Mutating a nanobody against a charged and aromatic site on a bacterial GrpB family protein

A surface that mixes charged loops with aromatic side chains poses two chemical problems at once. Its charges need polar partners to replace the water they lose, while its rings need nonpolar surface of a matching shape. The site considered here, on a bacterial GrpB family protein, is of this kind, and the binder is a nanobody. All structures are modelled, and every effect comes from comparing predicted interfaces rather than from measurement.

Target sequence: MKSSIYEFTREDWNTLYPIHLEDHNPAWKTIFEKEKKLILSNIDSKYLQKIEHFGSSSISGIKSKPYIDIFIIIPSEYLFDIALIKDFENLGYFHFEVPAREDIEAYSSFAKGYRADGKKEQIFHIHMCPSSNTMCEQLGFRDYLIANPKKAEAYEKLKIELANKFKNDRGAYVLGKTEFNKKIIKLWKASKSN

Starting nanobody: QVQLVESGGGLVQAGDSLRLSCAASGLTFSDYDMGWFRQAPGREREFVASITWSGVTQYGTDSVKGRFAISRDNAKNTMYLQMNSLKPEDTAVYYCAASLISDWFFPYAYWGQGTQVTVSS

A model of the two together, with the target as the first chain:
Amino acid sequence: MKSSIYEFTREDWNTLYPIHLEDHNPAWKTIFEKEKKLILSNIDSKYLQKIEHFGSSSISGIKSKPYIDIFIIIPSEYLFDIALIKDFENLGYFHFEVPAREDIEAYSSFAKGYRADGKKEQIFHIHMCPSSNTMCEQLGFRDYLIANPKKAEAYEKLKIELANKFKNDRGAYVLGKTEFNKKIIKLWKASKSN
Amino acid sequence: QVQLVESGGGLVQAGDSLRLSCAASGLTFSDYDMGWFRQAPGREREFVASITWSGVTQYGTDSVKGRFAISRDNAKNTMYLQMNSLKPEDTAVYYCAASLISDWFFPYAYWGQGTQVTVSS
């Protein structure tokens, strides 16, 4: 038994946390709201401009991995702030700094619920950045799919195809979604101008 | 004890080519997604290219795409970055990185110490 997720092999990840899509679970909204309350109770409100459920589990009617993705908008002066990071670590999160890529500036990522002992608990992911970061457009991706069920259905079909094709290659699965994500964001931006 | 060691950097003129290597030890290389990053003075570290354990590639910007090519040789535990048509703006320290899971939630867990690439005009 590993003492840390940093000791996992690829086989450990594939066994414990495979790509697995489930039908939408209405309880996911309740689970998100509970975690949001925990964050609000333990993190100084000066840091927290916006806390939102995002990702596929925030879109009813489509399959997704059973993970709660949370988007947090913070004042720009607190990006990578050590005290803020420590506060989230005290809630059980691991912190990661994600380097800049393309037009996306560096941002904070957090993960909670991954266990080295193999026991299952709810997985939460956080993206945390200032409102100026183009990563915030992922909220527009969510909103567009909620408003456009045919596009949400197309996204579901794509994810099912990618999960079958890349069963044990999580990186390739994520990369396969990139062009669809960009197309939806472009459509979302166009819809806001009208 | 995981080690990633970059090599192949140096001083070249604009238009030249370089090939960077990242030699890995202390890990099962064929299991890892691999990436190249760079950092110019006074700038934040930025993504250049990545290759998954199964060979799927991604590039950071359009200016890098088409000039740079990432590859891996699992038998030699080595990742490469072929850099063609180098420009002064490619001047940076280039780092290799490794992760079991490459995801916009999970960063690369292991990093090399970097190799300097300097492109003079």

Numbering runs sequentially along each chain, without an antibody scheme. In the starting model, the binder's CDR1 meets target R10, CDR2 gathers around target D169, and CDR3 lies among aromatic residues including target W13, F96 and H125. The binder's framework touches the target loop from P99 to R101. Each candidate is compared with the template, meaning the best design so far.

The first candidate is S54Y/V56I/D103F, and the predicted call is far worse. In the template, binder S54 hydrogen-bonds to target D169, V56 rests on target A172, and D103 forms a salt bridge with target R170. The candidate cannot be placed reliably. Replacing two small polar partners with rings is a plausible cause.

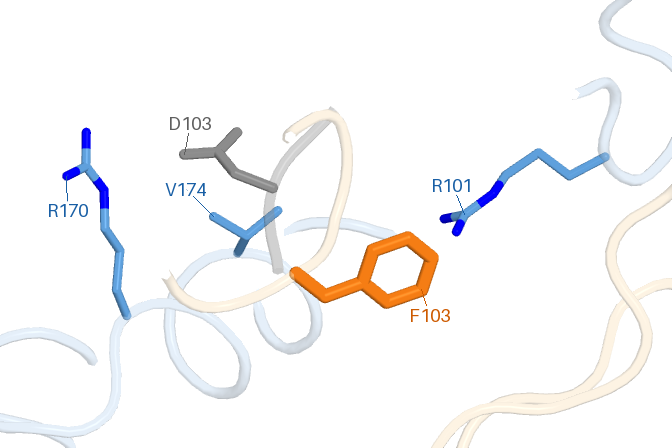
D103F, laid onto the template's pose near target R101, R170 and V174, with the old side chain gray, the new one orange and target residues blue. Throughout, dashed lines are the polar contacts of just the one model drawn; some don't hold up in repeat predictions, and the text doesn't count them.

Against the target, the I101G/D103N/Y110H form is predicted to perform far worse than the template, and its position is uncertain. Glycine removes the side chain that lay against target W13 and R170, and asparagine lacks the charge that paired with R170. Binder Y110 had no steady contact to lose.

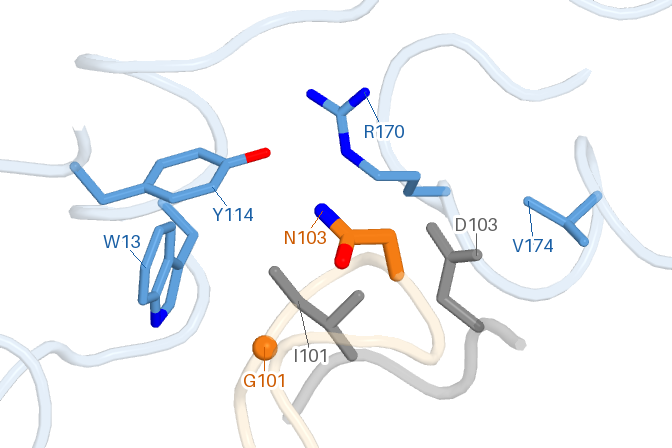
D103N and I101G with target W13, Y114, R170 and V174.

The change I101W/F105P loosens the binder's modelled hold. Tryptophan keeps the contacts with target W13 and R170 and adds Y114. Binder F105 had touched target D69, H125 and H127 and made a backbone hydrogen bond to S109, whereas proline retains only H125. Binder W104 also leaves target Q138. These losses may outweigh the gain in this setting.

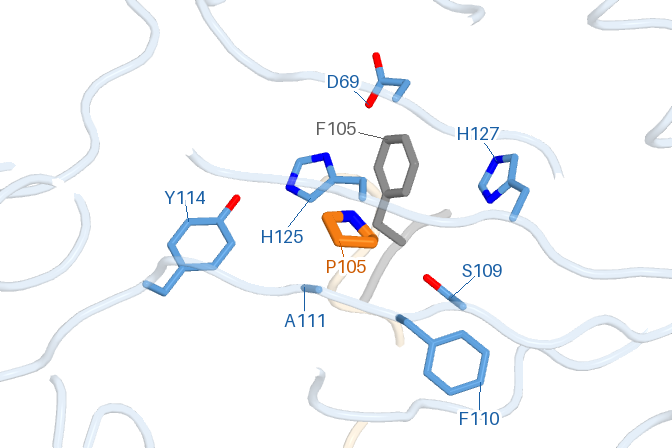
F105P with target D69, S109, H125 and H127.

With the template as the baseline, S54R/L100F/D103E greatly lowers predicted affinity, and no dependable complex emerges. Glutamate preserves the charge facing target R170, but arginine is much longer than the serine that bonded to target D169. Phenylalanine may also crowd the place where binder L100 fitted against target T9, R10 and W13.

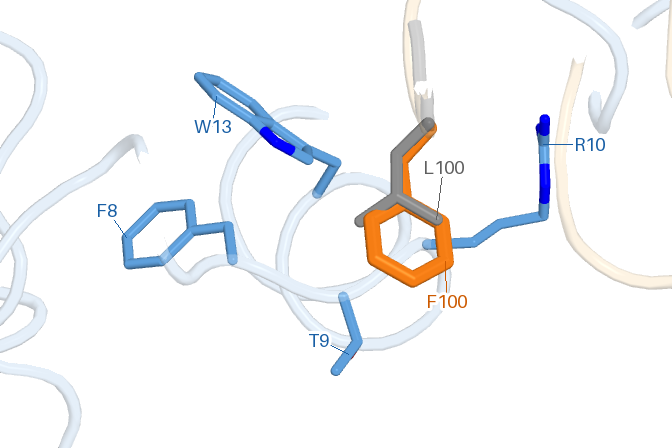
L100F with target F8, T9, R10 and W13.

For D31G/T52H/L100H, the computed call is far worse, with no settled pose. Binder D31 and L100 both lay against target R10 and hydrogen-bonded to it through the backbone, while T52 bonded to target D169. Both regions are disturbed together, so no single mutation can be blamed.

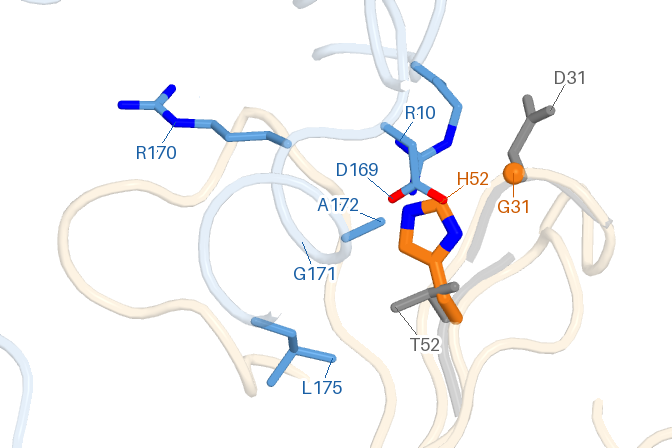
T52H and D31G, laid onto the template's pose near target R10, D169 and G171.

The T52A/S54G form is expected to perform far worse than the template. Both mutations delete a hydroxyl that bonded to target D169, and the model no longer finds a clear binding position. Since neither adds bulk, this points to the pair of hydrogen bonds as important, although glycine may also loosen CDR2.

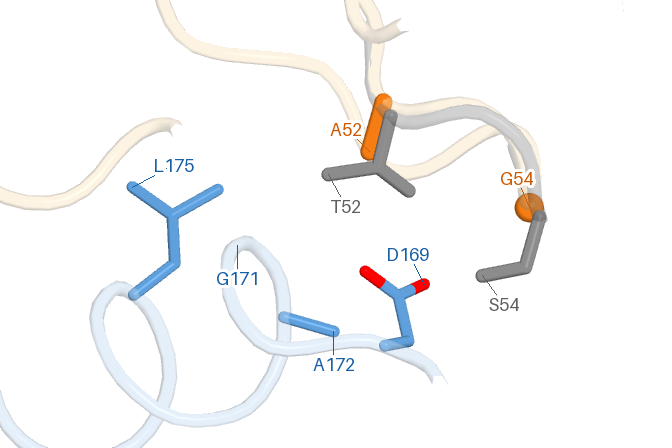
T52A and S54G with target D169, G171 and A172.

The change I101E/F105Y leaves the predicted hold about as tight as before. Glutamate gives up target W13 but forms salt bridges with R10 and R170. Tyrosine stays against target H125 and H127 and hydrogen-bonds to D69, while the backbone bond to S109 disappears. Binder F106 gains target I5 and W104 loses Q138. The exchanges appear to balance, and the template is retained.

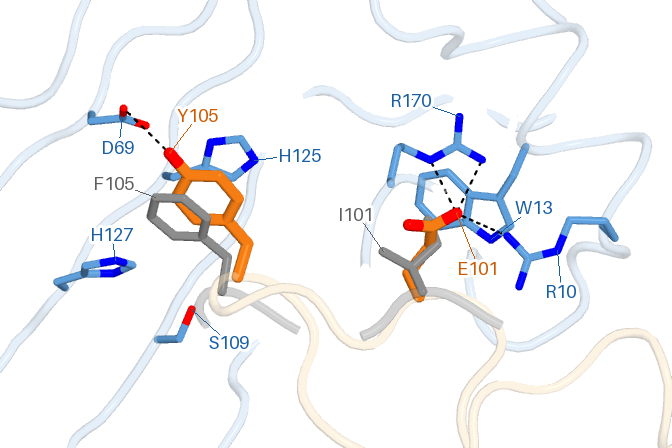
F105Y and I101E with target R10, D69, H125, H127 and R170.

Relative to the template, L100Q/P107E sharply lowers expected affinity and leaves the pose unresolved. Binder L100 had covered target T9, R10 and W13, and P107 had rested on target F96. Polar side chains probably suit these aromatic neighbours poorly, and losing proline may make CDR3 more flexible.

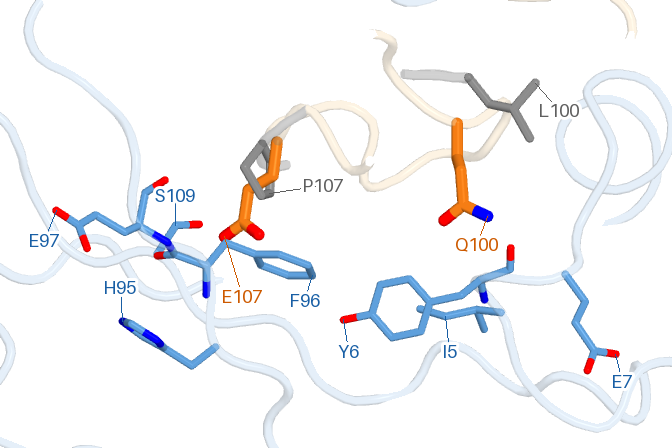
P107E and L100Q, laid onto the template's pose near target I5, F96 and E97.

On V56I/I101L/F105L, the predicted call is worse. All three positions stay hydrophobic, yet the candidate has no trustworthy placement. The old contacts, with target A172, W13, R170 and the two histidines among others, do not explain why such mild substitutions cost affinity in the model.

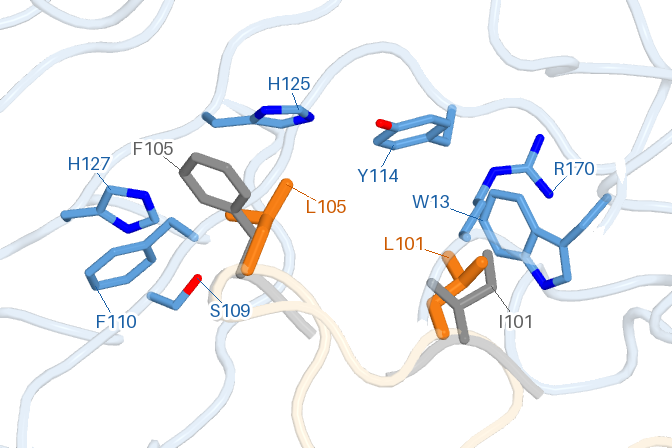
F105L and I101L with target W13, H125, H127 and R170.

Against the target, the S54T/T57I/D103E form is predicted to perform better than the template. Threonine keeps the hydrogen bond to target D169 and adds close contact with it. Glutamate, one carbon longer than aspartate, bridges target K65 as well as R170 and touches V174. Position 57 has no steady contact before or after, while binder W53 and W104 lose their packing with target D169 and Q138, respectively. The extra salt bridge is an attractive explanation, but D103E also appeared with S54R/L100F, so it guarantees nothing alone. This candidate becomes the template.

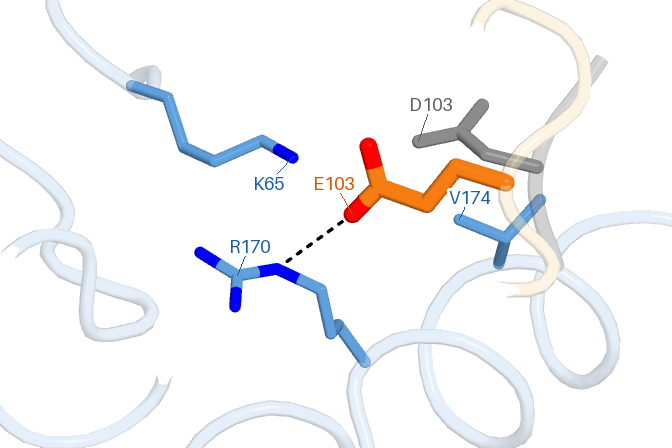
D103E with target K65, R170 and V174.

The change I101W/S102A makes the modelled hold neither appreciably tighter nor looser. Tryptophan adds target Y17 to the existing contacts with W13 and R170, and alanine, like serine, only grazes target G171. The added aromatic contact brings no net benefit here, and neither mutation is kept.

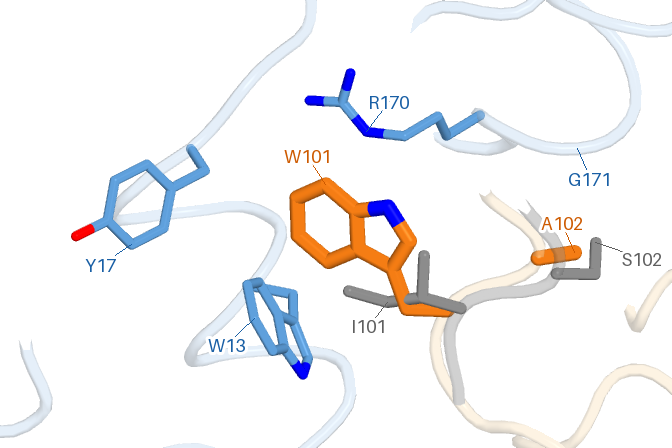
I101W and S102A with target W13, Y17, R170 and G171.

With the template as the baseline, W104P/F105P keeps predicted affinity roughly level. Binder W104 touches the target only lightly in this template, as does its replacement. P105 loses target Y114, keeps H125 and gains a backbone hydrogen bond to S109. Both large rings thus seem dispensable in this setting, though the template stays unchanged.

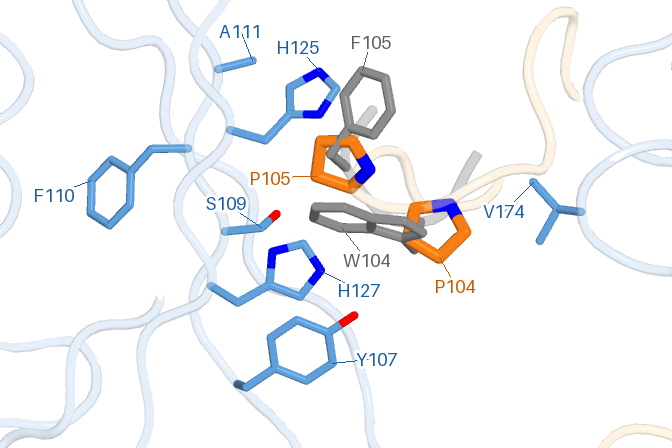
F105P and W104P with target Y107, S109, H125, H127 and V174.

For Q58G/F105P, the computed call is better. In CDR2, glycine all but abandons the contact that glutamine made with target L175, and in CDR3 proline keeps target H125 but loses Y114. These reduced contacts do not explain the gain. Altered backbone preferences may contribute, but the other candidates carrying F105P did not improve. Both mutations enter the template.

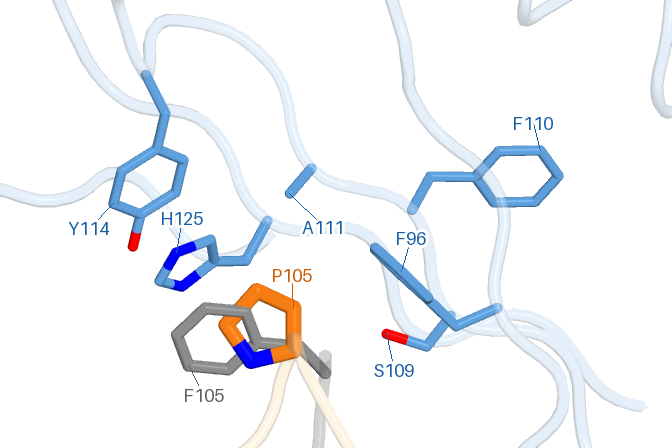
F105P with target F96, S109, Y114 and H125.

The T52P/T54S/L100T form is expected to perform far worse than the template, and it lacks a credible pose. Serine at 54 served in the starting design, so suspicion falls on the other two mutations. Proline removes a hydroxyl bonded to target D169, and threonine offers less nonpolar surface than leucine to target T9, R10 and W13.

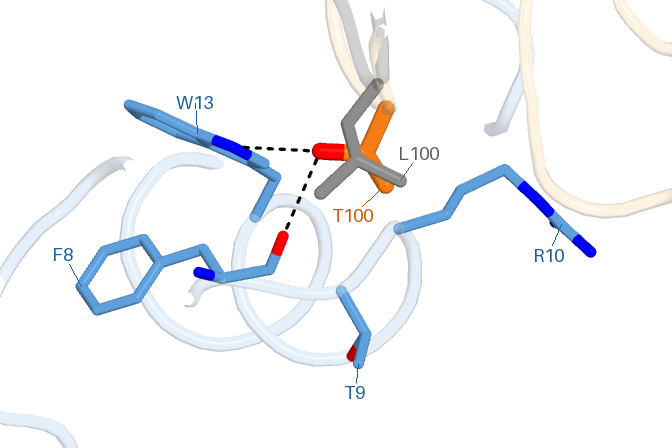
L100T with target F8, T9, R10 and W13.

The change D31K/T54V/P105I greatly loosens the predicted hold, leaving the binder's position in doubt. Lysine brings a positive charge beside target R10, and isoleucine replaces the proline that met target H125. Valine has the shape of threonine but cannot hydrogen-bond to target D169, which again suggests a role for the hydroxyl.

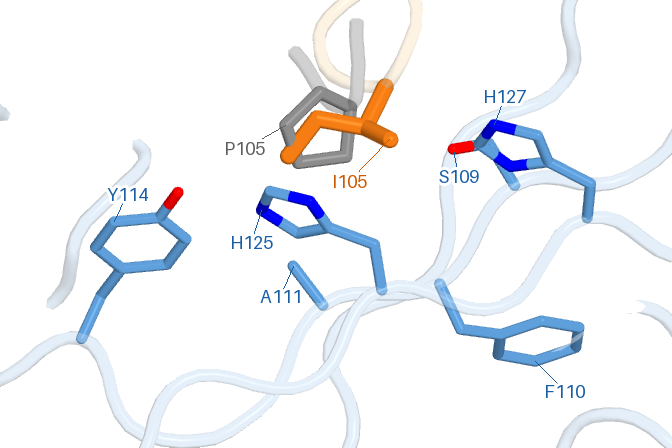
P105I with target S109, Y114, H125 and H127.

Measured against the template in the model, Y32F/D33E/S102F lowers expected affinity by a wide margin and yields no reliable complex. Binder Y32 and S102 only brushed target R10 and G171, respectively, while D33 formed a salt bridge with R10 close to target D169. A longer acid might move nearer that like charge, or a ring at 102 might not fit.

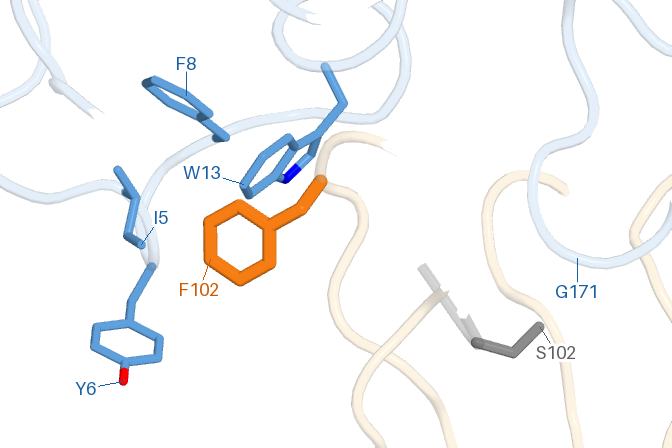
S102F, laid onto the template's pose near target I5, F8, W13 and G171.

On V56R/W104F, the predicted call is far worse. Arginine keeps target A172 and adds F166, but binder T52 loses its packing against D169. In this template W104 hydrogen-bonds to target S109, and phenylalanine loses that bond and contact with I126 while retaining the histidines. Since W104P was tolerated in an earlier template, disturbance of CDR2 may matter too. The contacts only partly account for so large a drop.

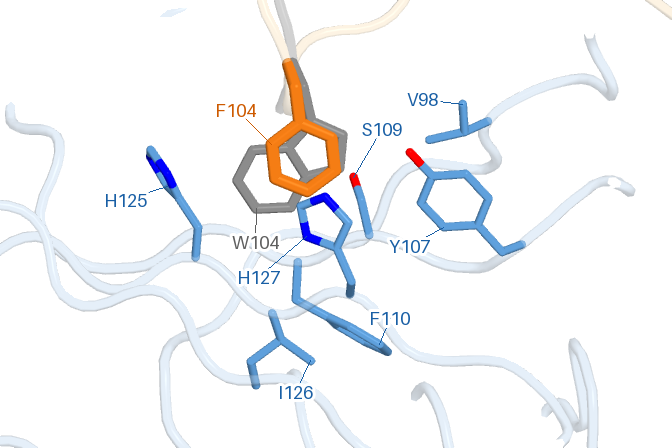
W104F with target S109, H125, I126 and H127.

Against the target, the I101W/A109D form is predicted to perform better than the template. Isoleucine touched only target W13, whereas tryptophan reaches I5, W13 and F94. Binder S102 gains a hydrogen bond to target R10, P105 gains H127, and W104 takes over V174 from E103. Position 109 has no steady contact in either form. Broader hydrophobic packing plausibly helps, but I101W brought no gain in earlier combinations, so the surrounding loop or A109D may be involved. Both mutations are kept.

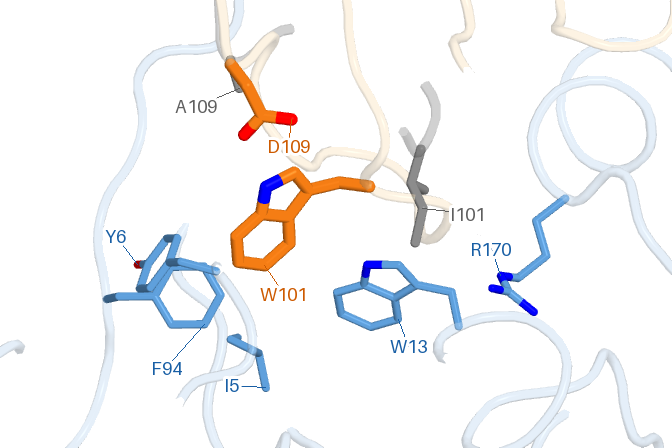
I101W and A109D with target I5, W13, F94 and R170.

The best design overall therefore carries S54T/T57I/Q58G/I101W/D103E/F105P/A109D. Its interface is modelled with confidence, and it is predicted to bind far better than the starting nanobody.

Final sequence: QVQLVESGGGLVQAGDSLRLSCAASGLTFSDYDMGWFRQAPGREREFVASITWTGVIGYGTDSVKGRFAISRDNAKNTMYLQMNSLKPEDTAVYYCAASLWSEWPFPYDYWGQGTQVTVSS

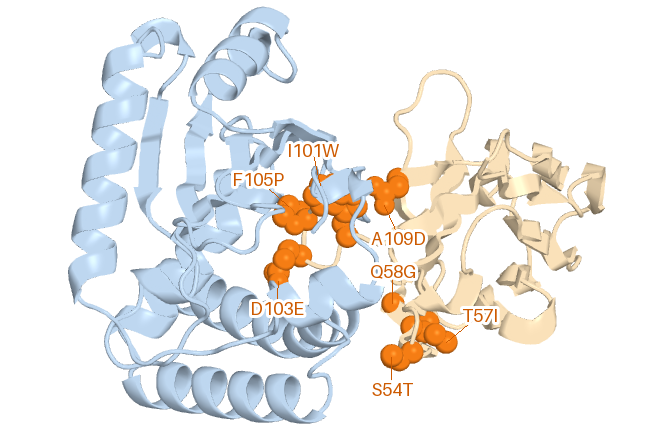
The final complex, with the target pale blue, the binder pale orange and side chains that differ from the start as orange spheres.

For this target, the predictions favor a binder that satisfies the site's charges with closely fitting polar groups. Target D169 is best met by small hydroxyl side chains at binder positions 52 and 54. Target R10 is served by D31 and D33, and target R170 by an acid at 103, where glutamate also reaches K65. On the nonpolar side, the favored design keeps L100 against target T9 and R10, F106 and P107 against target F96, and the framework along target P99 to R101. Positions 101 and 105 accept several chemistries, with tryptophan and proline favored only in certain combinations.

The predictions disfavor candidates that strip the CDR2 hydroxyls, put bulky residues at 52, 54 or 56, neutralize 103, or replace L100. Because every candidate changes several residues together, these preferences remain inferences about each position.